# A nanobody against an exposed strand of an archaeal Rieske protein

The site on this archaeal Rieske (2Fe-2S) protein posed a mixed chemical problem. A strand offered backbone groups for hydrogen bonding, but its hydrophobic side chains lay between arginines and glutamates. A binder had to cover the greasy surface without stranding polar groups or crowding like charges together.

Target sequence: MTKIFLANYEEIPENGIKKIDFGGRPSIIIKYKGRIFAYIDVCTHLGGPLNLDNDVLRCEWHDSTFDVITGKAKSGPAPKDSKLIRLPVIIEEGKIYYVYEE

Starting nanobody: DVQLVESGGGSVQAGGSLRLSCAASGKTFSIYVMGWFRQAPGKEREGVAAGSTSGRFTYYADSVKGRFTVSLDNAENTVYLQMNSLKPEDTALYYCAALGDDTIYATQPRFWDYWGQGTQVTVSS

The predicted pose of the binder on its target:
Amino acid sequence: MTKIFLANYEEIPENGIKKIDFGGRPSIIIKYKGRIFAYIDVCTHLGGPLNLDNDVLRCEWHDSTFDVITGKAKSGPAPKDSKLIRLPVIIEEGKIYYVYEE
Amino acid sequence: DVQLVESGGGSVQAGGSLRLSCAASGKTFSIYVMGWFRQAPGKEREGVAAGSTSGRFTYYADSVKGRFTVSLDNAENTVYLQMNSLKPEDTALYYCAALGDDTIYATQPRFWDYWGQGTQVTVSS
Repeated sequence: MTKIFLANYEEIPENGIKKIDFGGRPSIIIKYKGRIFAYIDVCTHLGGPLNLDNDVLRCEWHDSTFDVITGKAKSGPAPKDSKLIRLPVIIEEGKIYYVYEE
Repeated sequence: DVQLVESGGGSVQAGGSLRLSCAASGKTFSIYVMGWFRQAPGKEREGVAAGSTSGRFTYYADSVKGRFTVSLDNAENTVYLQMNSLKPEDTALYYCAALGDDTIYATQPRFWDYWGQGTQVTVSS
């Protein structure tokens, strides 16, 4: 297993979002009820960026919304059964890492 | 609604081996990660090893890498910890834990949803 550092856990505010550039791919890290969720920052409609709006992720272009926990589309023009691409992460000693197997 | 039961703890000489088992029962379909924490007297509970039920990810604390192996048997809802080359500093109460979340909170016990009662491992020099 290989780890790539993304962010410190404490730098992300509760009910907050951090935008990162991960290998040239726009990505987001959300802290929601103390838990970490990470996604590729690409709306399933036309690829617009996302922001946290209370308990949903909202696309800035056409207001599609997605469930924070599952990444599933909830409302708007995004395809009904579509889902954000989740980044696999581990939290170790207050640091958030992207993880992958070779 | 998930119960975790550890077994396999005991006493061993330094350099020896032990294998811990933890069987999950109840609503096991909701478990995505299983793993092991340990707590020595006067110390905070620390993450030892964990694995996803998908088999895609494993975690090991630096202090146990190369000596310990975590494995999951999804058919039996059981996680194992093979502990080789044991040292006196591995002496601790070992806890099985499980997560209903794909994110692995390797060093943050407060996020783990289910816990066993613990099994003692004692390594004498």

All structures and binding outcomes here were computational estimates, and none was measured. Numbering ran sequentially along each chain, without an antibody numbering scheme.

In the starting model, the nanobody's CDR3 ran along the target's V89 to I91 strand and reached its R35 and R86, while CDR2 lay against the target's P88, I90, E92 and V99. Each candidate was made from and compared with the parent, the best design up to that point.

## CDR3 near the target's arginines

The first candidate changed L to P at position 99, and computed binding went down sharply. The binder's L99 had only grazed the target's R35, yet the proline version could not be placed reliably on the target. So slight a contact hardly explained the loss. Proline restricts the backbone and lacks an amide hydrogen, so it may have distorted the base of CDR3.

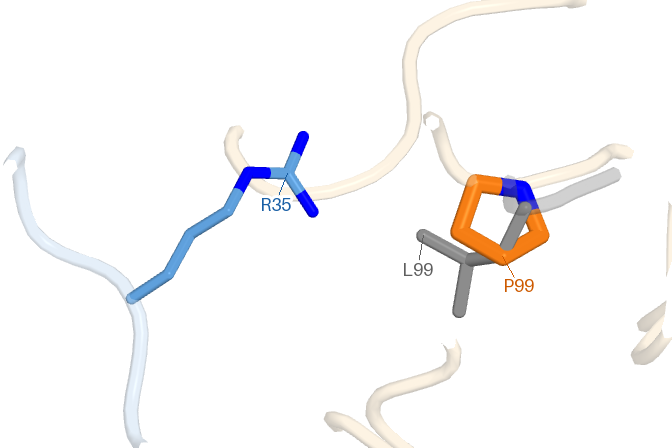
L to P at position 99, overlaid on the parent's pose near target R35, with the old side chain gray, the new one orange and target residues blue. Dashes in these pictures mark polar contacts in a single prediction; only those that persist from model to model count as bonds in the text.

With T to L at position 103, predicted affinity was far lower. The binder's threonine had hydrogen-bonded to the target's I36 backbone and R86 while resting against its V89. Leucine was larger and had no hydroxyl for those polar partners, and no dependable complex emerged.

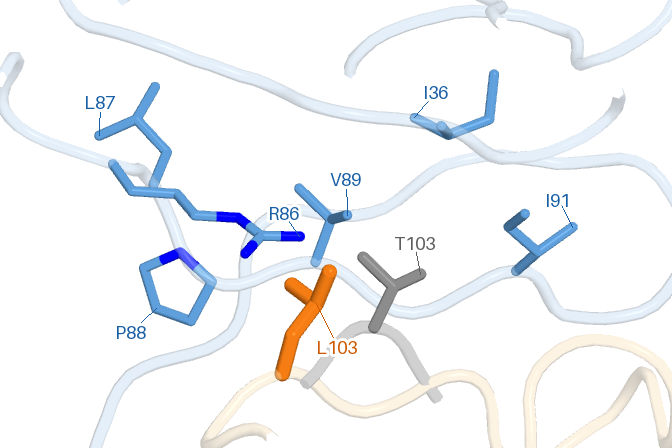
T to L at position 103, among target I36, R86, V89 and I91.

The next candidate combined T to D at position 103 with T to I at position 107, and it was expected to be a much weaker binder. Its placement was uncertain. Aspartate could accept hydrogen bonds but could not normally donate one as threonine did. Isoleucine removed the hydroxyl from T107, which had leaned on the target's E93 and hydrogen-bonded to its backbone. Either substitution could have been responsible.

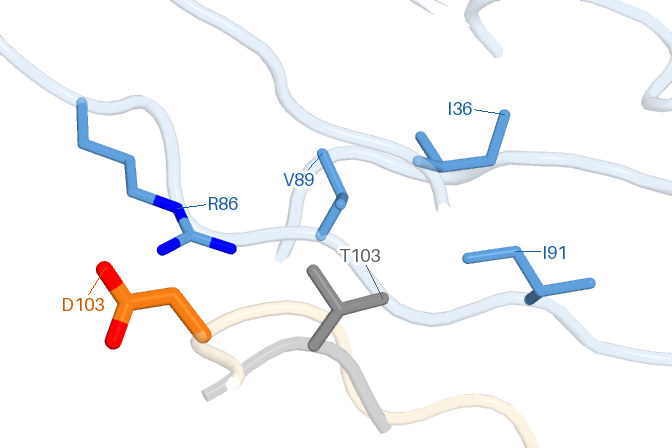
T to D at position 103, overlaid on the parent's pose beside target I36, R86 and V89.

Changing T to K at position 103 also sent computed binding far down, leaving no trustworthy pose. Lysine could donate hydrogen bonds, but it was probably too long for the threonine's niche, and it would have brought positive charge close to the target's R35 and R86.

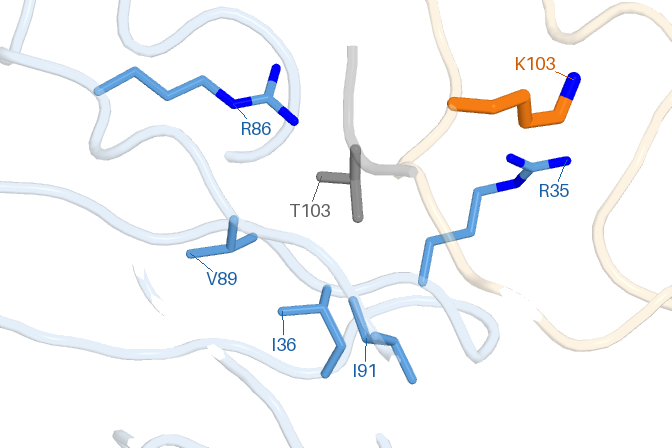
T to K at position 103, overlaid on the parent's pose with target R35, I36 and R86.

T to G at position 103 gave a much lower predicted affinity and an unresolved binding mode. Glycine could not be too bulky, so crowding alone did not account for this position. The series suggested that threonine supplied a useful combination: small size, a hydroxyl for the target's I36 and R86, and a methyl group for its V89.

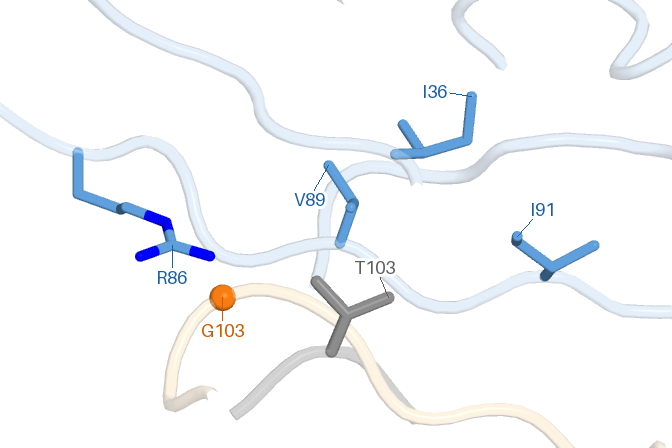
T to G at position 103, with target I36, R86, V89 and I91.

## The strand pairing and its flanks

After Y to W at position 105, the nanobody was expected to bind far more weakly. Its tyrosine had lain against the target's R35 and I91 and hydrogen-bonded to the I36 backbone. Tryptophan, which yielded no credible complex, remained aromatic but had a wider ring system and a differently placed donor. It probably could not reproduce that fit.

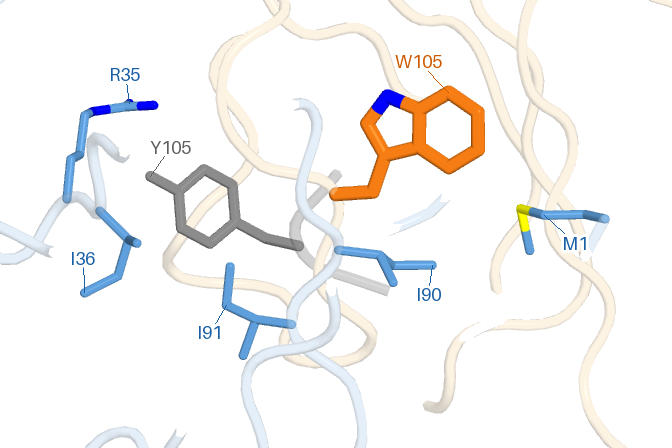
Y to W at position 105, overlaid on the parent's pose near target R35, I36 and I91.

One candidate paired I to E at position 104 with A to F at position 106. Computed binding fell steeply, and the pose became unreliable. The binder's I104 had paired backbone to backbone with the target's V89 and I91, A106 had done so with I91, and both had covered I90. A charge on that hydrophobic surface or a large ring in alanine's place could have disrupted the pairing, but the effects were not separated.

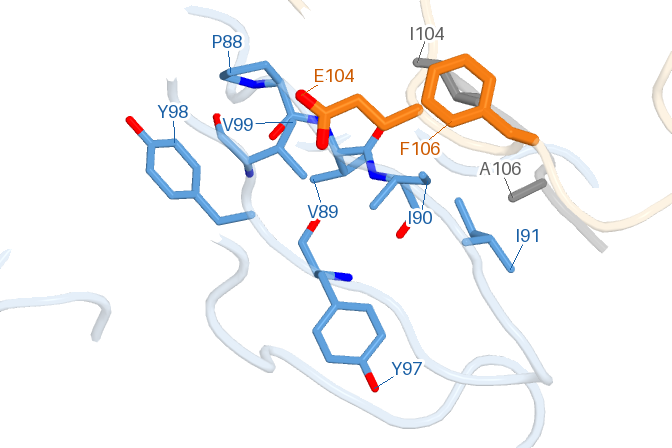
I to E at position 104 and A to F at position 106, overlaid on the parent's pose along target V89, I90 and I91.

Predicted affinity was much lower for D to W at position 101. The binder's aspartate had formed salt bridges with the target's R35 and R86. Tryptophan exchanged that compact negative charge for a bulky neutral ring, a likely reason why no convincing arrangement was found.

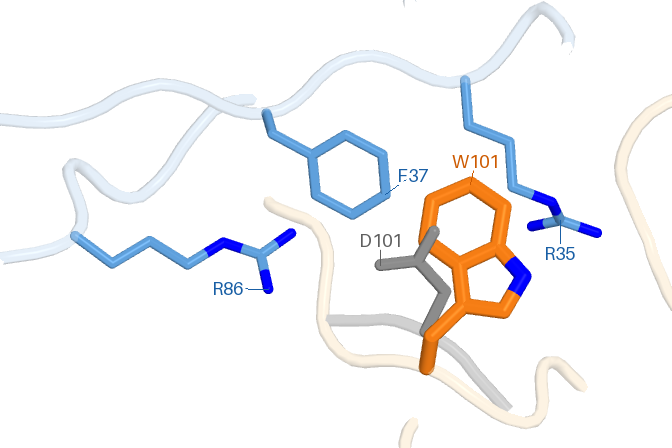
D to W at position 101, overlaid on the parent's pose with target R35, F37 and R86.

Y to L at position 59, together with Y to K at position 105, produced a large drop in computed binding and no settled pose. In CDR2, Y59 had covered the target's I90 and E92 and hydrogen-bonded to the latter, a bond leucine's side chain could not make. Lysine at 105 replaced the ring beside the target's R35 with a like charge. Both were plausible liabilities, and the starting design remained the parent.

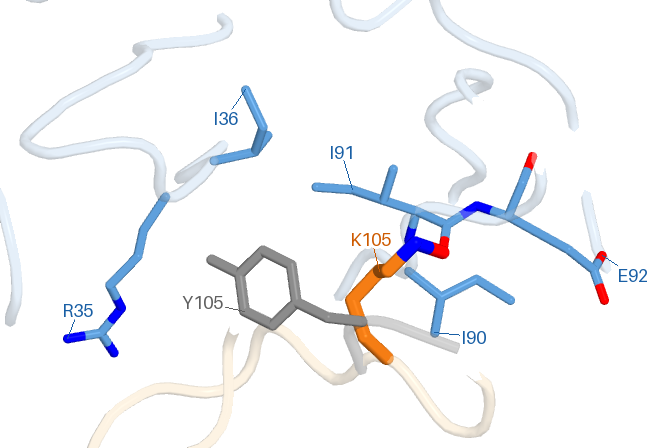
Y to K at position 105, among target R35, I36 and I91.

## The rim of the interface in CDR2 and CDR3

D to E at position 102 made the nanobody a much stronger binder in the prediction, and this candidate became the parent. Both acids only brushed the target's R86 and V89, so the contacts did not explain the gain. The longer side chain may have suited the loop's shape or placed its charge more favorably near R86.

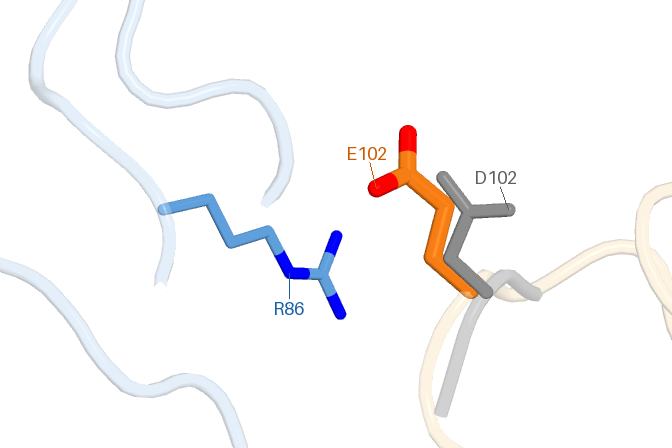
D to E at position 102, beside target R86.

Computed binding was essentially unchanged by R to S at position 56, and the parent was kept. This CDR2 arginine had made only glancing contact with the target's M1, E101 and E102, and serine still skimmed the target's E101. The binder's T58 gained a backbone hydrogen bond to that glutamate, while its F57 and Y59 lost packing against the target's M1 and E92, respectively. These shifts may have offset each other.

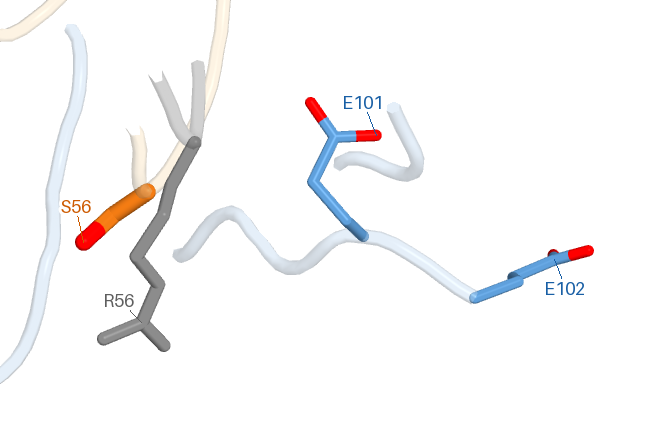
R to S at position 56, near target E101 and E102.

With Q to E at position 108, predicted affinity was higher, and the substitution was carried forward. The binder's glutamine had rested on the target's I91, whereas glutamate left it and lay just within reach of G94. The neighboring T107 gained packing against the target's E92. Perhaps a charged side chain that preferred solvent let this part of CDR3 settle better.

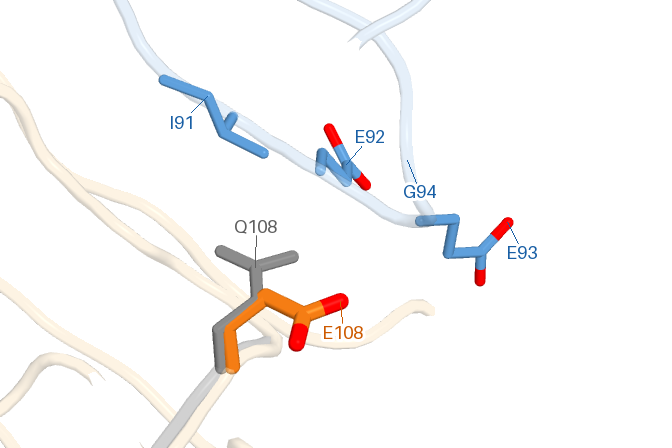
Q to E at position 108, with target I91, E92, E93 and G94.

The following candidate changed E to L at position 108, and computed binding went down a long way. Leucine restored contact with the target's I91, which might have looked like a good hydrophobic match. However, both residues that leaned on I91 from this position fared worse than glutamate, suggesting that the contact came at a cost to the rest of the loop.

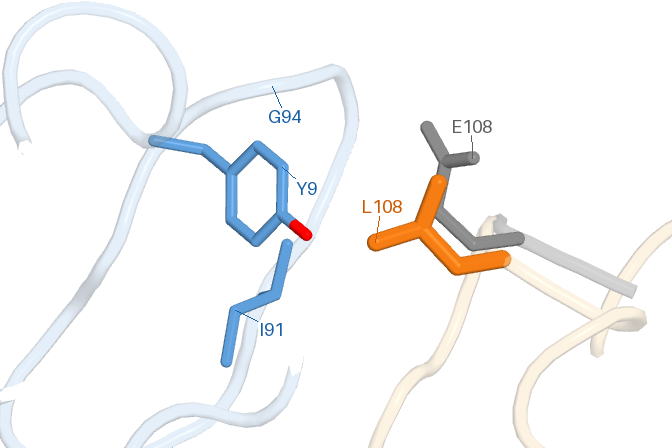
E to L at position 108, near target Y9, I91 and G94.

R to Q at position 56 left predicted affinity about level, and it was not adopted. In this parent, the binder's arginine had packed against the target's E101 and formed a salt bridge with it, while glutamine made only faint contact. The exposed ion pair apparently contributed little, as is common when water competes for both charges.

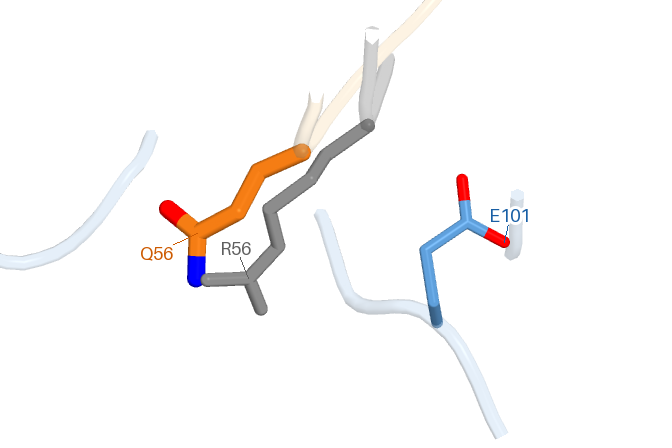
R to Q at position 56, beside target E101.

## Contacts around the target's R35, R86 and P88

A candidate carrying Y to F at position 105 and D to A at position 113 was expected to be a far weaker binder. It could not be positioned with any certainty. Phenylalanine kept the ring but lacked the hydroxyl that presumably bonded to the target's I36 backbone, and alanine removed the binder's D113 salt bridge with the target's R35. Neither loss could be blamed individually.

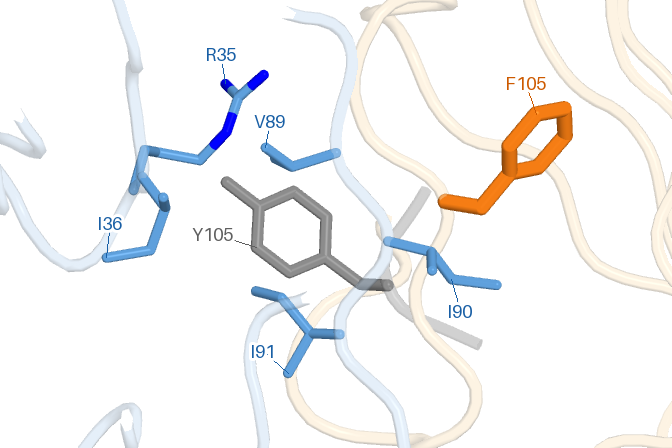
Y to F at position 105, among target R35, I36 and I91.

Computed binding went up with F to A at position 57 plus E to S at position 108, making this candidate the parent. The binder's F57 had covered the target's M1, P88, V99 and Y100. Alanine only grazed that patch, and S108 made no persistent target contact.

Meanwhile, the binder's R56 gained packing on the target's P88 and a hydrogen bond to its R86 backbone, and T103 reached the target's I91. The binder's D101 lost its salt bridge to R35, A106 its packing on I90, and F111 its packing on G34. Removing the ring may have allowed the nanobody to reseat, but neither substitution could take the credit alone.

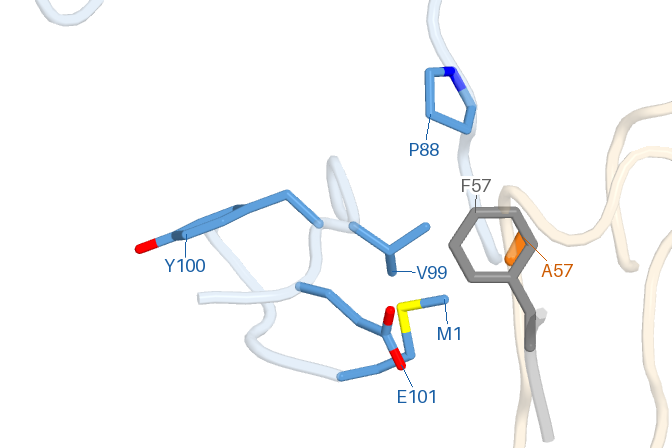
F to A at position 57, with target M1, P88, V99 and Y100.

D to V at position 101 lowered predicted affinity greatly, so the parent stood. Valine packed against the target's F37 but gave up aspartate's salt bridge with R86. The binder's E102 took up packing and an ion pair with that arginine, without making good the loss. As with tryptophan, the likely lesson was that a hydrophobic side chain could not replace the acid here.

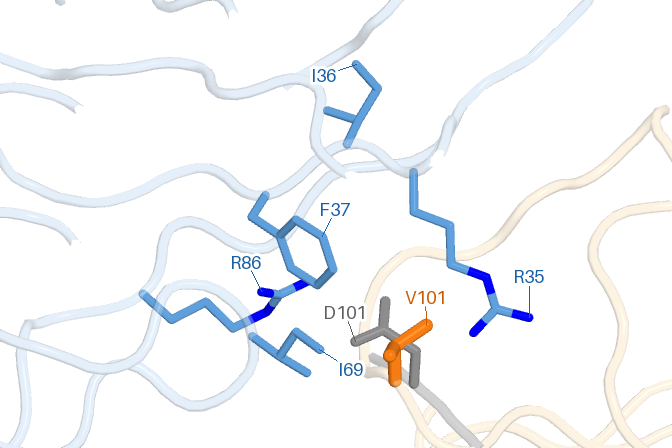
D to V at position 101, near target R35, F37 and R86.

## The resulting nanobody and the site's preferences

The best design overall retained D to E at position 102, F to A at position 57, and serine at position 108, reached by way of glutamate. It was expected to bind much more strongly than the starting nanobody, and its interface was modelled with confidence.

Final sequence: DVQLVESGGGSVQAGGSLRLSCAASGKTFSIYVMGWFRQAPGKEREGVAAGSTSGRATYYADSVKGRFTVSLDNAENTVYLQMNSLKPEDTALYYCAALGDETIYATSPRFWDYWGQGTQVTVSS

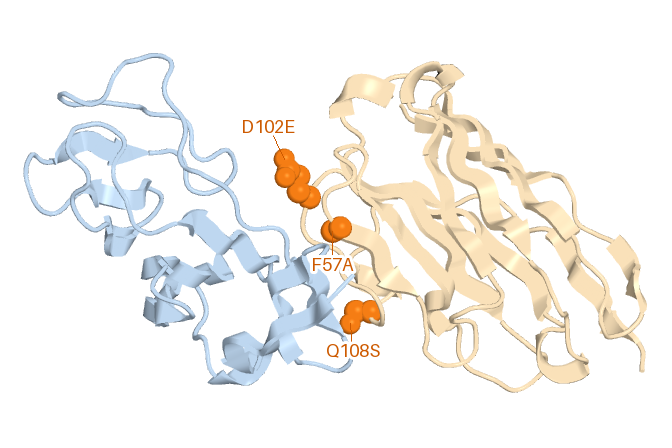
The whole final complex, with the target pale blue, the binder pale orange and side chains that differ from the start as orange spheres.

The predictions favored a CDR3 that paired with the target's V89 to I91 backbone through the binder's I104 and A106, a hydrophobic residue and a small one. Beside them, they favored a compact hydroxyl-bearing threonine at 103 and a tyrosine at 105, both bonding to the target's I36 backbone. An acid at binder position 101 suited the target's R86, and glutamate was preferred to aspartate at 102. The binder's D113 and F111 held the target's R35, while Y59 and T107 lay against its E92, though none of these was tested alone.

At the rim, the models tolerated several polar residues at binder position 56 and favored glutamate at 108, or serine there together with alanine at 57. They argued against proline at 99, hydrophobic replacements at 101 or 108, and every alternative tried at 103 and 105. Across this site, predicted binding depended more on preserving the precise polar fit around the strand than on adding hydrophobic contact.